Scientist: The target is a GTP-binding protein from Alphaproteobacteria, or possibly one domain of it: MTHIAQHLHDAFPEHSALIATLKIDDAHFQGLAEDFDALDQAIVHAEAGDDPATYERIEAMKKERLALLDTVAAYLAGKV

The starting nanobody is: AVQLQASGGGFVQPGGSLRLSCAASGFNLSIYIMGWFRQAPGKEREFVSAIDGIDGTTYYADSVKGRFTISRDNSKNTVYLQMNSLRAEDTATYYCARADVLLLGDVRDPSAYDVWGQGTQVTVSS

The two are predicted to dock like this:
């Protein structure tokens, strides 16, 4: 739980207070944050050699992570 | 809340077809591995099919290859199992499940899956 919050705060330091609020109050944001953490951790594990991921799969995960960050950025902008 | 809702089961004659659906809520199925398992009375839960949300790779048990097709509709956050040429041995309760993309695991192993839907009954009988 706290790990999910830390990663998004790093990506959007200007929205730190808003992220803290949405993690408590907004089920949609909670889902986005959980998806981001799952995907980010999968990339970390794959790059550390902890699972047998192909180069192509790692690149696809990175593309999904960027798309998810764009989704979060748009969502946060709509809340400001 | 993370939930999976399986539906589409029913009674069908041998050689018939059914399409199962698994609607996901609380997460984006396009970044997880989604699987179908089945369990007949008195037997262990067995792997049927899986789809990797990240790269679209599909997996099938040997017993269903060529007859079943797994697919997804990301806009509806739903996974499907098209079952053709059904046989009596396909009679079972069918479960959909989500595997954590973070964890090292065999997509065929039920222990790799962290969220399970309720079952939907498929009965193939003359």
């Amino acid at each position: 739980m706290t790990h999910i919050a830390q990663h998004l705060h790093d990506a959007f330091p200007e929205h730190s207070a808003l992220i803290a609020t949405l993690k408590i109050d907004d089920a949609h944001f909670q889902g986005l944050a959980e998806d981001f953490d799952a995907l980010d951790q999968a990339i970390v594990h794959a790059e550390a050699g902890d699972d047998p991921a192909t180069y192509e799969r790692i690149e696809a995960m990175k593309k999904e992570r960027l798309a998810l960050l764009d989704t979060v950025a748009a969502y946060l902008a709509g809340k400001v | 809340a993370v939930q999976l809702q399986a539906s589409g089961g029913g009674f069908v004659q041998p050689g018939g077809s059914l399409r199962l659906s698994c609607a996901a809520s609380g997460f984006n199925l396009s970044i997880y591995i989604m699987g179908w398992f089945r369990q007949a009375p008195g037997k262990e839960r067995e792997f049927v099919s899986a789809i990797d949300g990240i790269d679209g790779t599909t997996y099938y048990a040997d017993s269903v290859k060529g007859r079943f097709t797994i697919s997804r509709d990301n806009s509806k956050n739903t996974v499907y199992l098209q079952m053709n040429s059904l046989r009596a041995e396909d009679t079972a309760t069918y479960y959909c499940a989500r595997a954590d993309v973070l964890l090292l695991g065999d997509v065929r192993d039920p222990s790799a899956y962290d969220v399970w839907g309720q079952g939907t009954q498929v009965t193939v009988s003359s």

How does it sit?

Colleague: Against a mostly helical surface. In CDR1, N28 hydrogen-bonds to target D35 through backbone, Y32 bonds to D35 and touches A38, and I31 rests against D35, L39 and E64. In CDR2, D52 forms a salt bridge with target R57, while I54 nestles among R57, A60, M61 and E64. In CDR3, V101 meets target A42, L102 meets Q41 and A42, and L104 reaches D51 in a target loop.

Numbering is sequential, without an antibody scheme. All structures and effects here come from computation, not experiment.

Scientist: What does I31H/I33E/I54Q do?

Colleague: Predicted binding is far weaker, with no reliable pose. Two well-packed isoleucines turn polar, and I33, which grazed target R57, becomes charged. Lost hydrophobic packing is plausible, but no single mutation can be blamed.

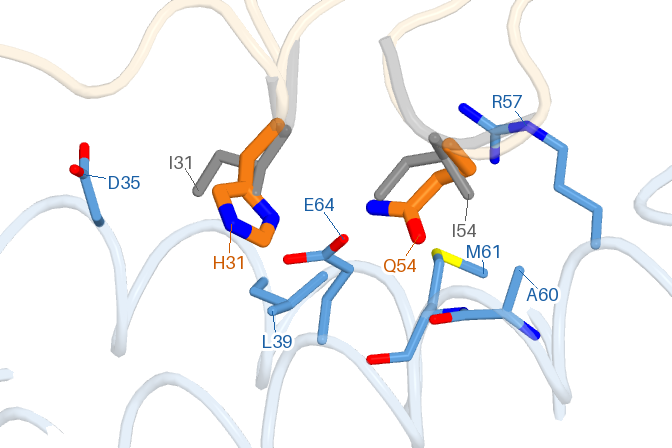
I54Q and I31H on the earlier pose near target D35, L39 and M61, with old side chains gray, new ones orange and target residues blue. Throughout, dashed lines are the polar contacts of just the one model drawn; some don't hold up in repeat predictions, and the text doesn't count them.

Scientist: And L102I, in CDR3?

Colleague: Computed binding is about unchanged. The isomer keeps target A42 and trades Q41 for H45, apparently an even exchange. The starting design remains the current lead.

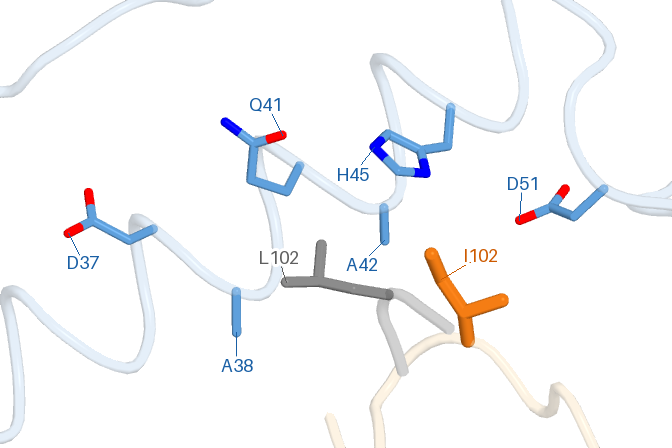
L102I beside target Q41, A42 and H45.

Scientist: What about I31W/D52I/L102I?

Colleague: That mutant is a much poorer predicted binder and cannot be placed reliably. Since L102I alone is neutral, suspicion falls on the bulky tryptophan and the loss of D52's salt bridge to target R57.

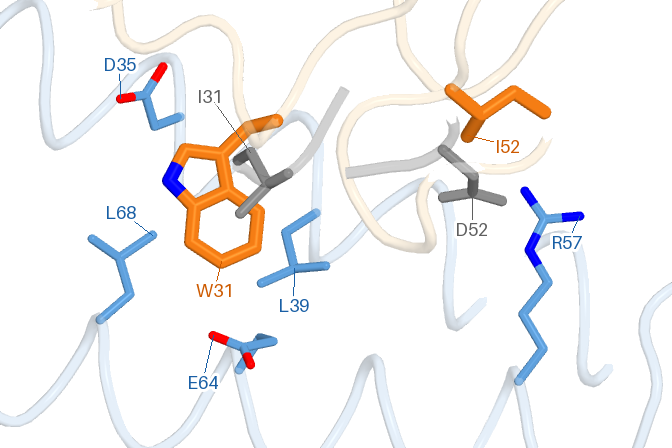
I31W and D52I with target D35, L39, R57 and E64.

Scientist: How does V101L fare?

Colleague: Predicted binding is stronger. The longer CDR3 side chain keeps target A42 and reaches A38, probably covering these small hydrophobic residues more fully. Binder Y32 also gains packing against target D35. This mutant becomes the current lead.

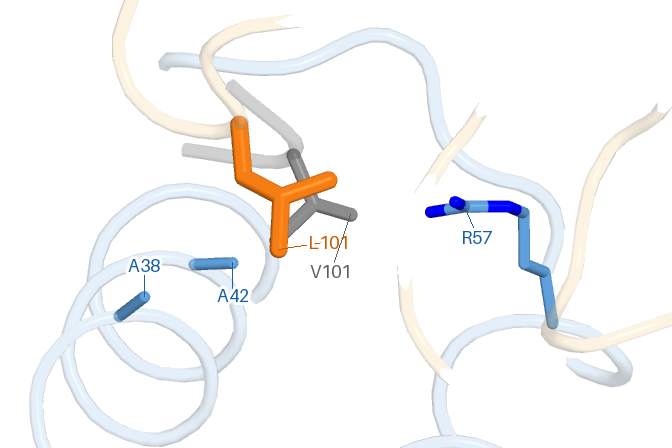
V101L with target A38, A42 and R57.

Scientist: What if D55W is added, in CDR2?

Colleague: Computed binding goes down sharply, and no convincing pose emerges. The aspartate only brushed target R57, but a large neutral ring may crowd that spot or forfeit a helpful charge attraction.

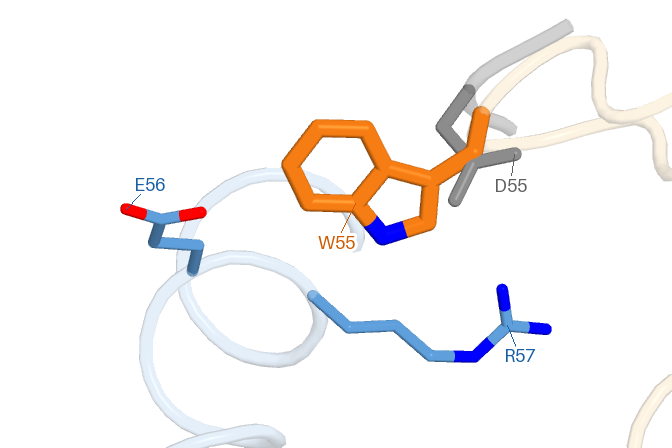
D55W near target E56 and R57.

Scientist: And I31L/Y32N/L102Y?

Colleague: It is far inferior by the score, with no dependable placement. It alters both CDR1 side chains lying against target D35, plus the CDR3 contact with Q41. Asparagine may be too short to replace tyrosine, though the effects are entangled.

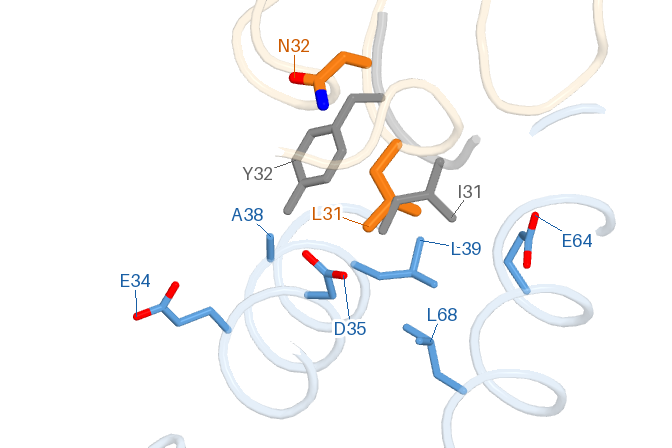
I31L and Y32N near target D35, A38 and L39.

Scientist: What happens with I33V/D55L/L102Y?

Colleague: Predicted binding is weaker. Y102 hydrogen-bonds to target Q41 and extends the packing to A42 and H45. L55 and L104 now lean on target R57, which V33, like the isoleucine, hardly reaches. But binder Y32 loses its hold on D35 and A38, which may outweigh those gains.

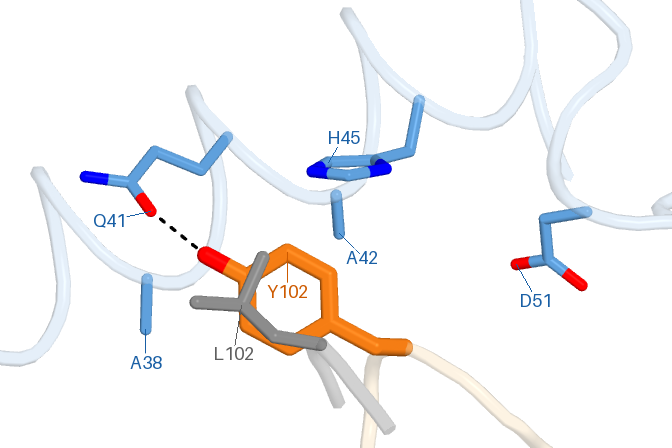
L102Y beside target Q41, A42 and H45.

Scientist: How about I54L?

Colleague: It is a poorer predicted binder. Leucine touches the same target residues, R57, A60, M61 and E64, yet binder Y32 loses its packing and L101 leaves target A42. Different branching here seems to affect how the other loops sit.

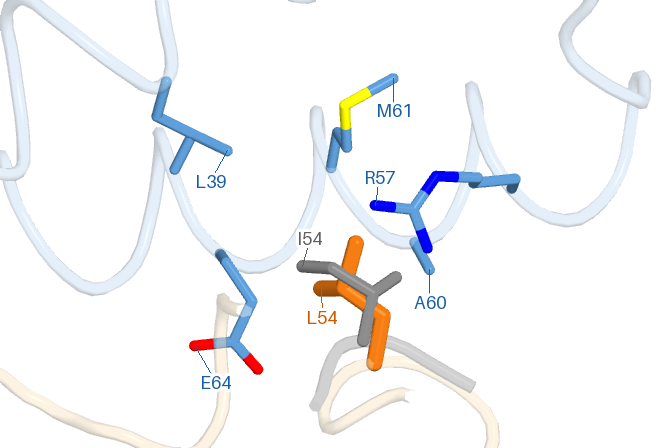
I54L among target R57, A60, M61 and E64.

Scientist: And Y32A?

Colleague: Computed binding goes down. Alanine cannot supply tyrosine's hydrogen bond to target D35 or its packing against D35 and A38. Binder N28 also loses D35 and I54 loses R57. A new bond from S30 to target E64 apparently doesn't compensate.

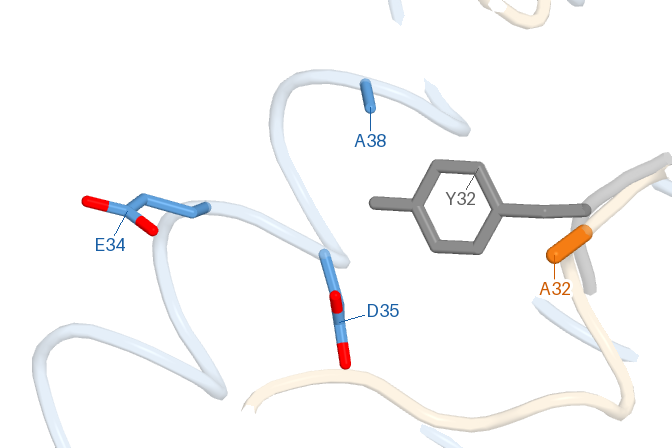
Y32A opposite target E34, D35 and A38.

Scientist: What does I54F give?

Colleague: A mutant inferior by the score. The ring keeps target R57 and A60 but swaps M61 and E64 for E56, and the pose shifts. Binder I31 and L101 gain contacts, while N28 and Y32 lose their bonds to target D35, probably the price of accommodating the ring.

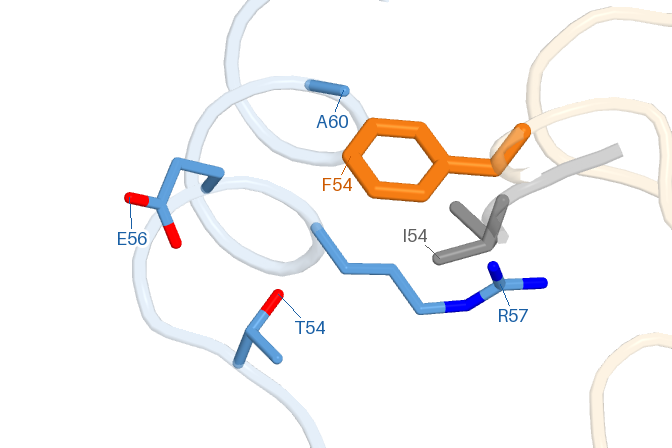
I54F near target E56, R57 and A60, with the old binder laid onto the new pose.

Scientist: And D55E?

Colleague: Predicted binding is much the same. The longer acid turns a glancing contact with target R57 into a salt bridge, but I54 loses R57 and L101 loses A42, perhaps cancelling the benefit. The current lead keeps D55.

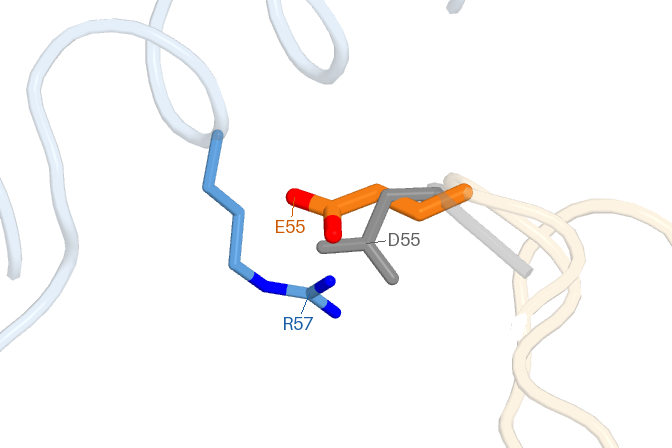
D55E beside target R57.

Scientist: What about N28K/D55K/L101M?

Colleague: Computed binding goes down steeply, leaving the pose uncertain. Lysine at 55 could repel target R57, but the residues meeting target D35, A38 and A42 change too, so the cause is unresolved.

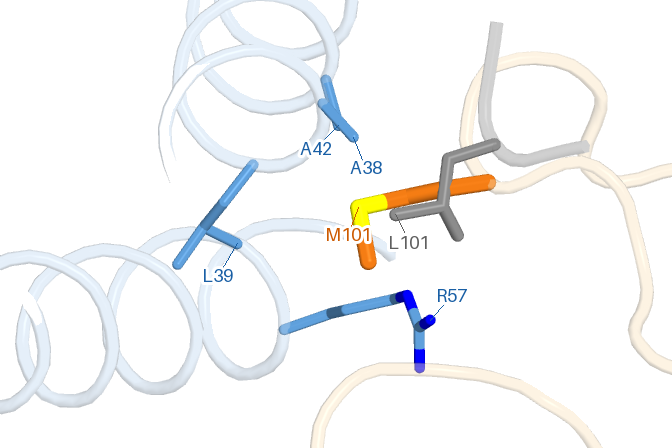
L101M with target A38, L39 and A42.

Scientist: How does D52S/L102T/L104I do?

Colleague: It is a far poorer predicted binder, without a trustworthy pose. Serine cannot form the salt bridge to target R57, a possible cause, although replacing the leucines that touched target Q41 and D51 may also matter.

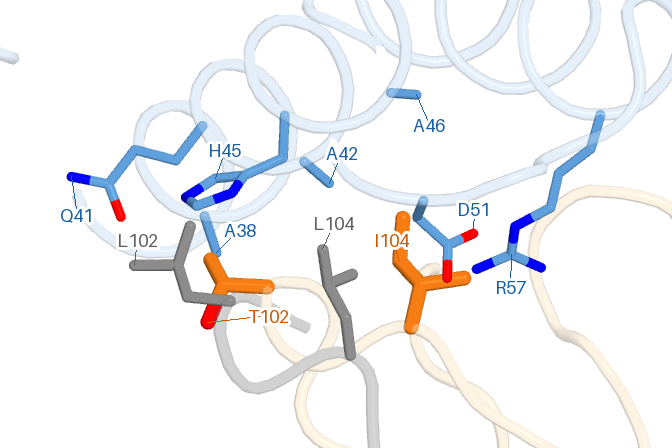
L104I and L102T near target Q41, H45 and D51.

Scientist: And I54E?

Colleague: Predicted binding is much weaker, and no clear arrangement appears. Isoleucine lay against target A60, M61 and E64, so a carboxylate would presumably face both nonpolar surface and a like charge.

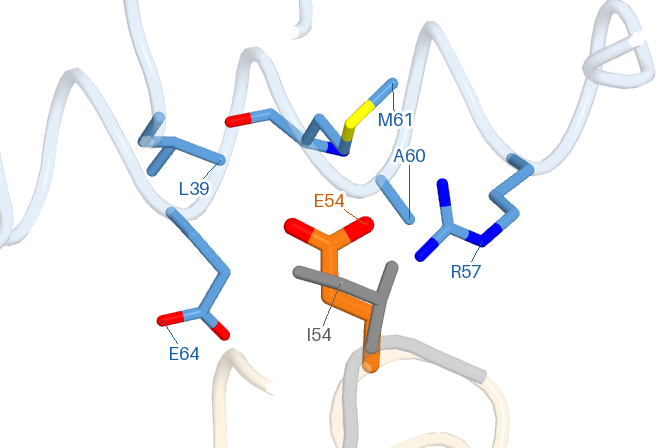
I54E on the earlier pose, among target R57, A60, M61 and E64.

Scientist: What about I54W?

Colleague: It is greatly inferior by the score and has no settled pose. Tryptophan is hydrophobic, but probably too large for isoleucine's place beside target A60 and M61.

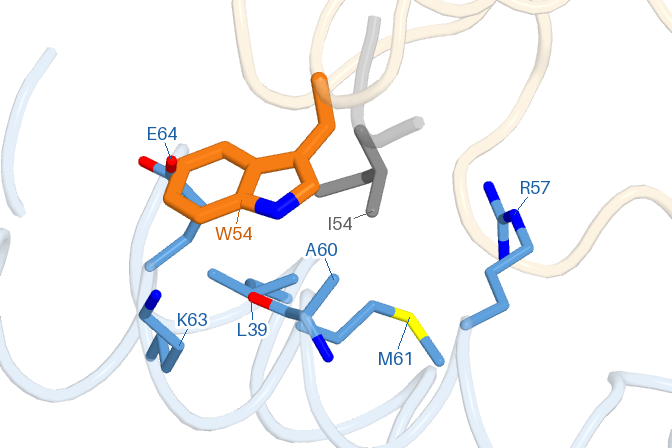
I54W on the earlier pose, near target A60, M61, K63 and E64.

Scientist: What does Y32F do?

Colleague: Computed binding goes far down, with no credible placement. Only the hydroxyl is removed, suggesting that its bond to target D35 matters. The contacts don't explain why this costs more than alanine.

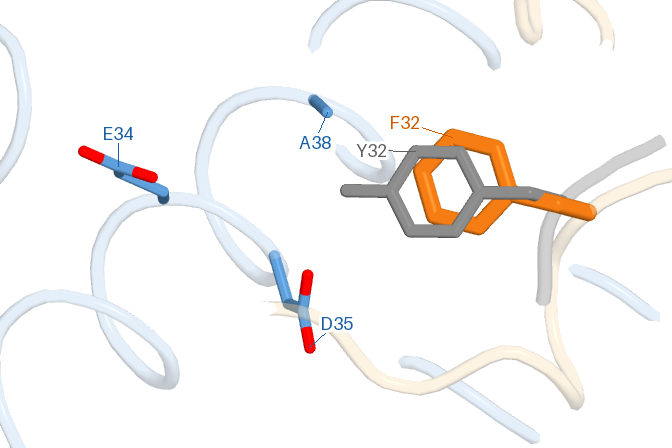
Y32F opposite target E34, D35 and A38.

Scientist: And I31V?

Colleague: It is a better predicted binder. Valine keeps target D35 and E64 while giving up L39. Binder N28 gains another hydrogen bond to D35, S30 bonds to E64, and L102 picks up A42. The smaller side chain may let CDR1 settle more snugly. I31V joins V101L in the current lead.

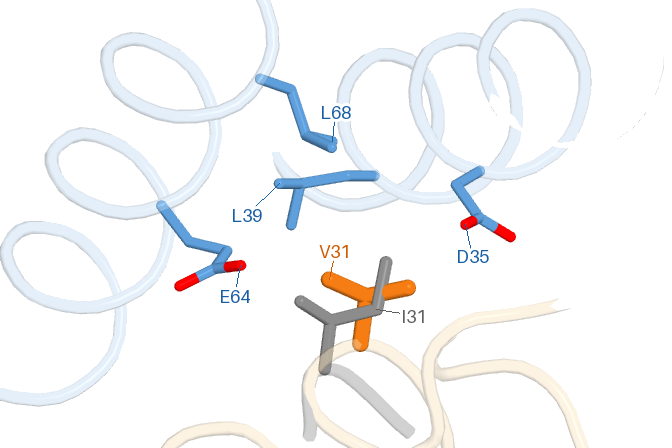
I31V with target D35, L39 and E64.

Scientist: How about N28R/D100N/L102Y?

Colleague: Computed binding goes up, and all three enter the current lead. R28 retains the backbone bond to target D35, loses the other, and reaches L68. N100 skims target A38, where aspartate had no steady contact. Y102 covers target Q41, A42 and H45, as leucine did in the preceding lead, and V31 gains L39. Added packing or less negative charge near an acidic helix could help, but no mutation is isolated.

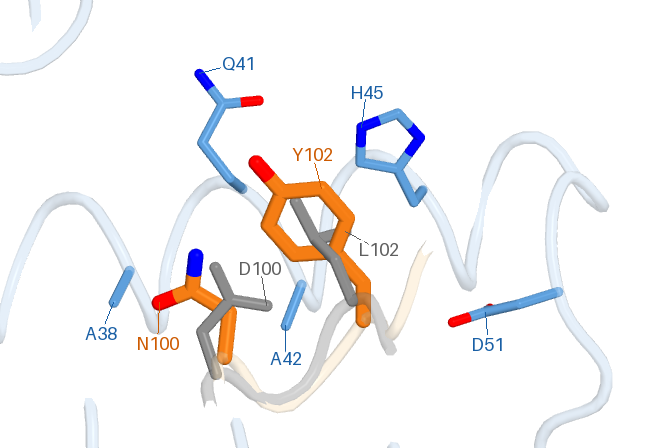
L102Y and D100N near target A38, Q41, A42 and H45.

Scientist: And R28P/S30Y/D52S?

Colleague: Predicted binding is far weaker, with the pose unresolved. Proline could disrupt the backbone bond to target D35, tyrosine replaces the serine bonded to E64, and the charge paired with R57 disappears. Any could contribute.

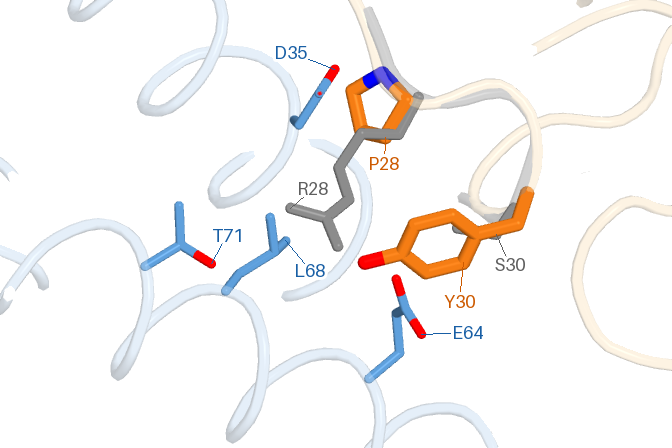
R28P and S30Y on the earlier pose, near target D35, E64, L68 and T71.

Scientist: Which design is best overall?

Colleague: The one carrying N28R/I31V/D100N/V101L/L102Y: AVQLQASGGGFVQPGGSLRLSCAASGFRLSVYIMGWFRQAPGKEREFVSAIDGIDGTTYYADSVKGRFTISRDNSKNTVYLQMNSLRAEDTATYYCARANLYLLGDVRDPSAYDVWGQGTQVTVSS

It is a far better predicted binder than the start, with a moderately confident interface.

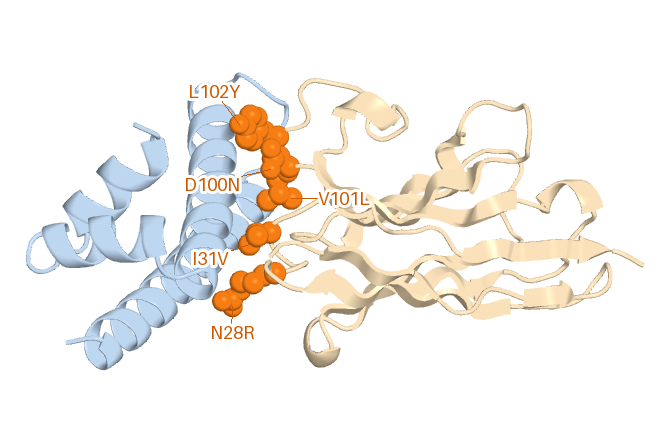
The final complex, with the target pale blue, the binder pale orange and side chains that differ from the start as orange spheres.

Scientist: So what does this target want from a binder?

Colleague: The predictions favor compact hydrophobic packing flanked by polar anchors. In CDR1, that means Y32's hydroxyl and a backbone bond from position 28 to target D35, S30 bonded to E64, and a small valine at 31. In CDR2, they favor isoleucine at 54 against target A60, M61 and E64, with acids at 52 and 55, both salt-bridged to R57 in the final model. In CDR3, they favor leucine at 101, finally against target A42 and M61, while leucine, isoleucine or tyrosine can serve at 102. Binder R98 also pairs with target E34, though no mutant probes it.

They disfavor removing Y32's hydroxyl, reshaping, enlarging or charging I54, and putting tryptophan at 55. Combinations that remove either CDR2 acid also weaken predicted binding, and new contacts seem a poor trade for the hold on target D35.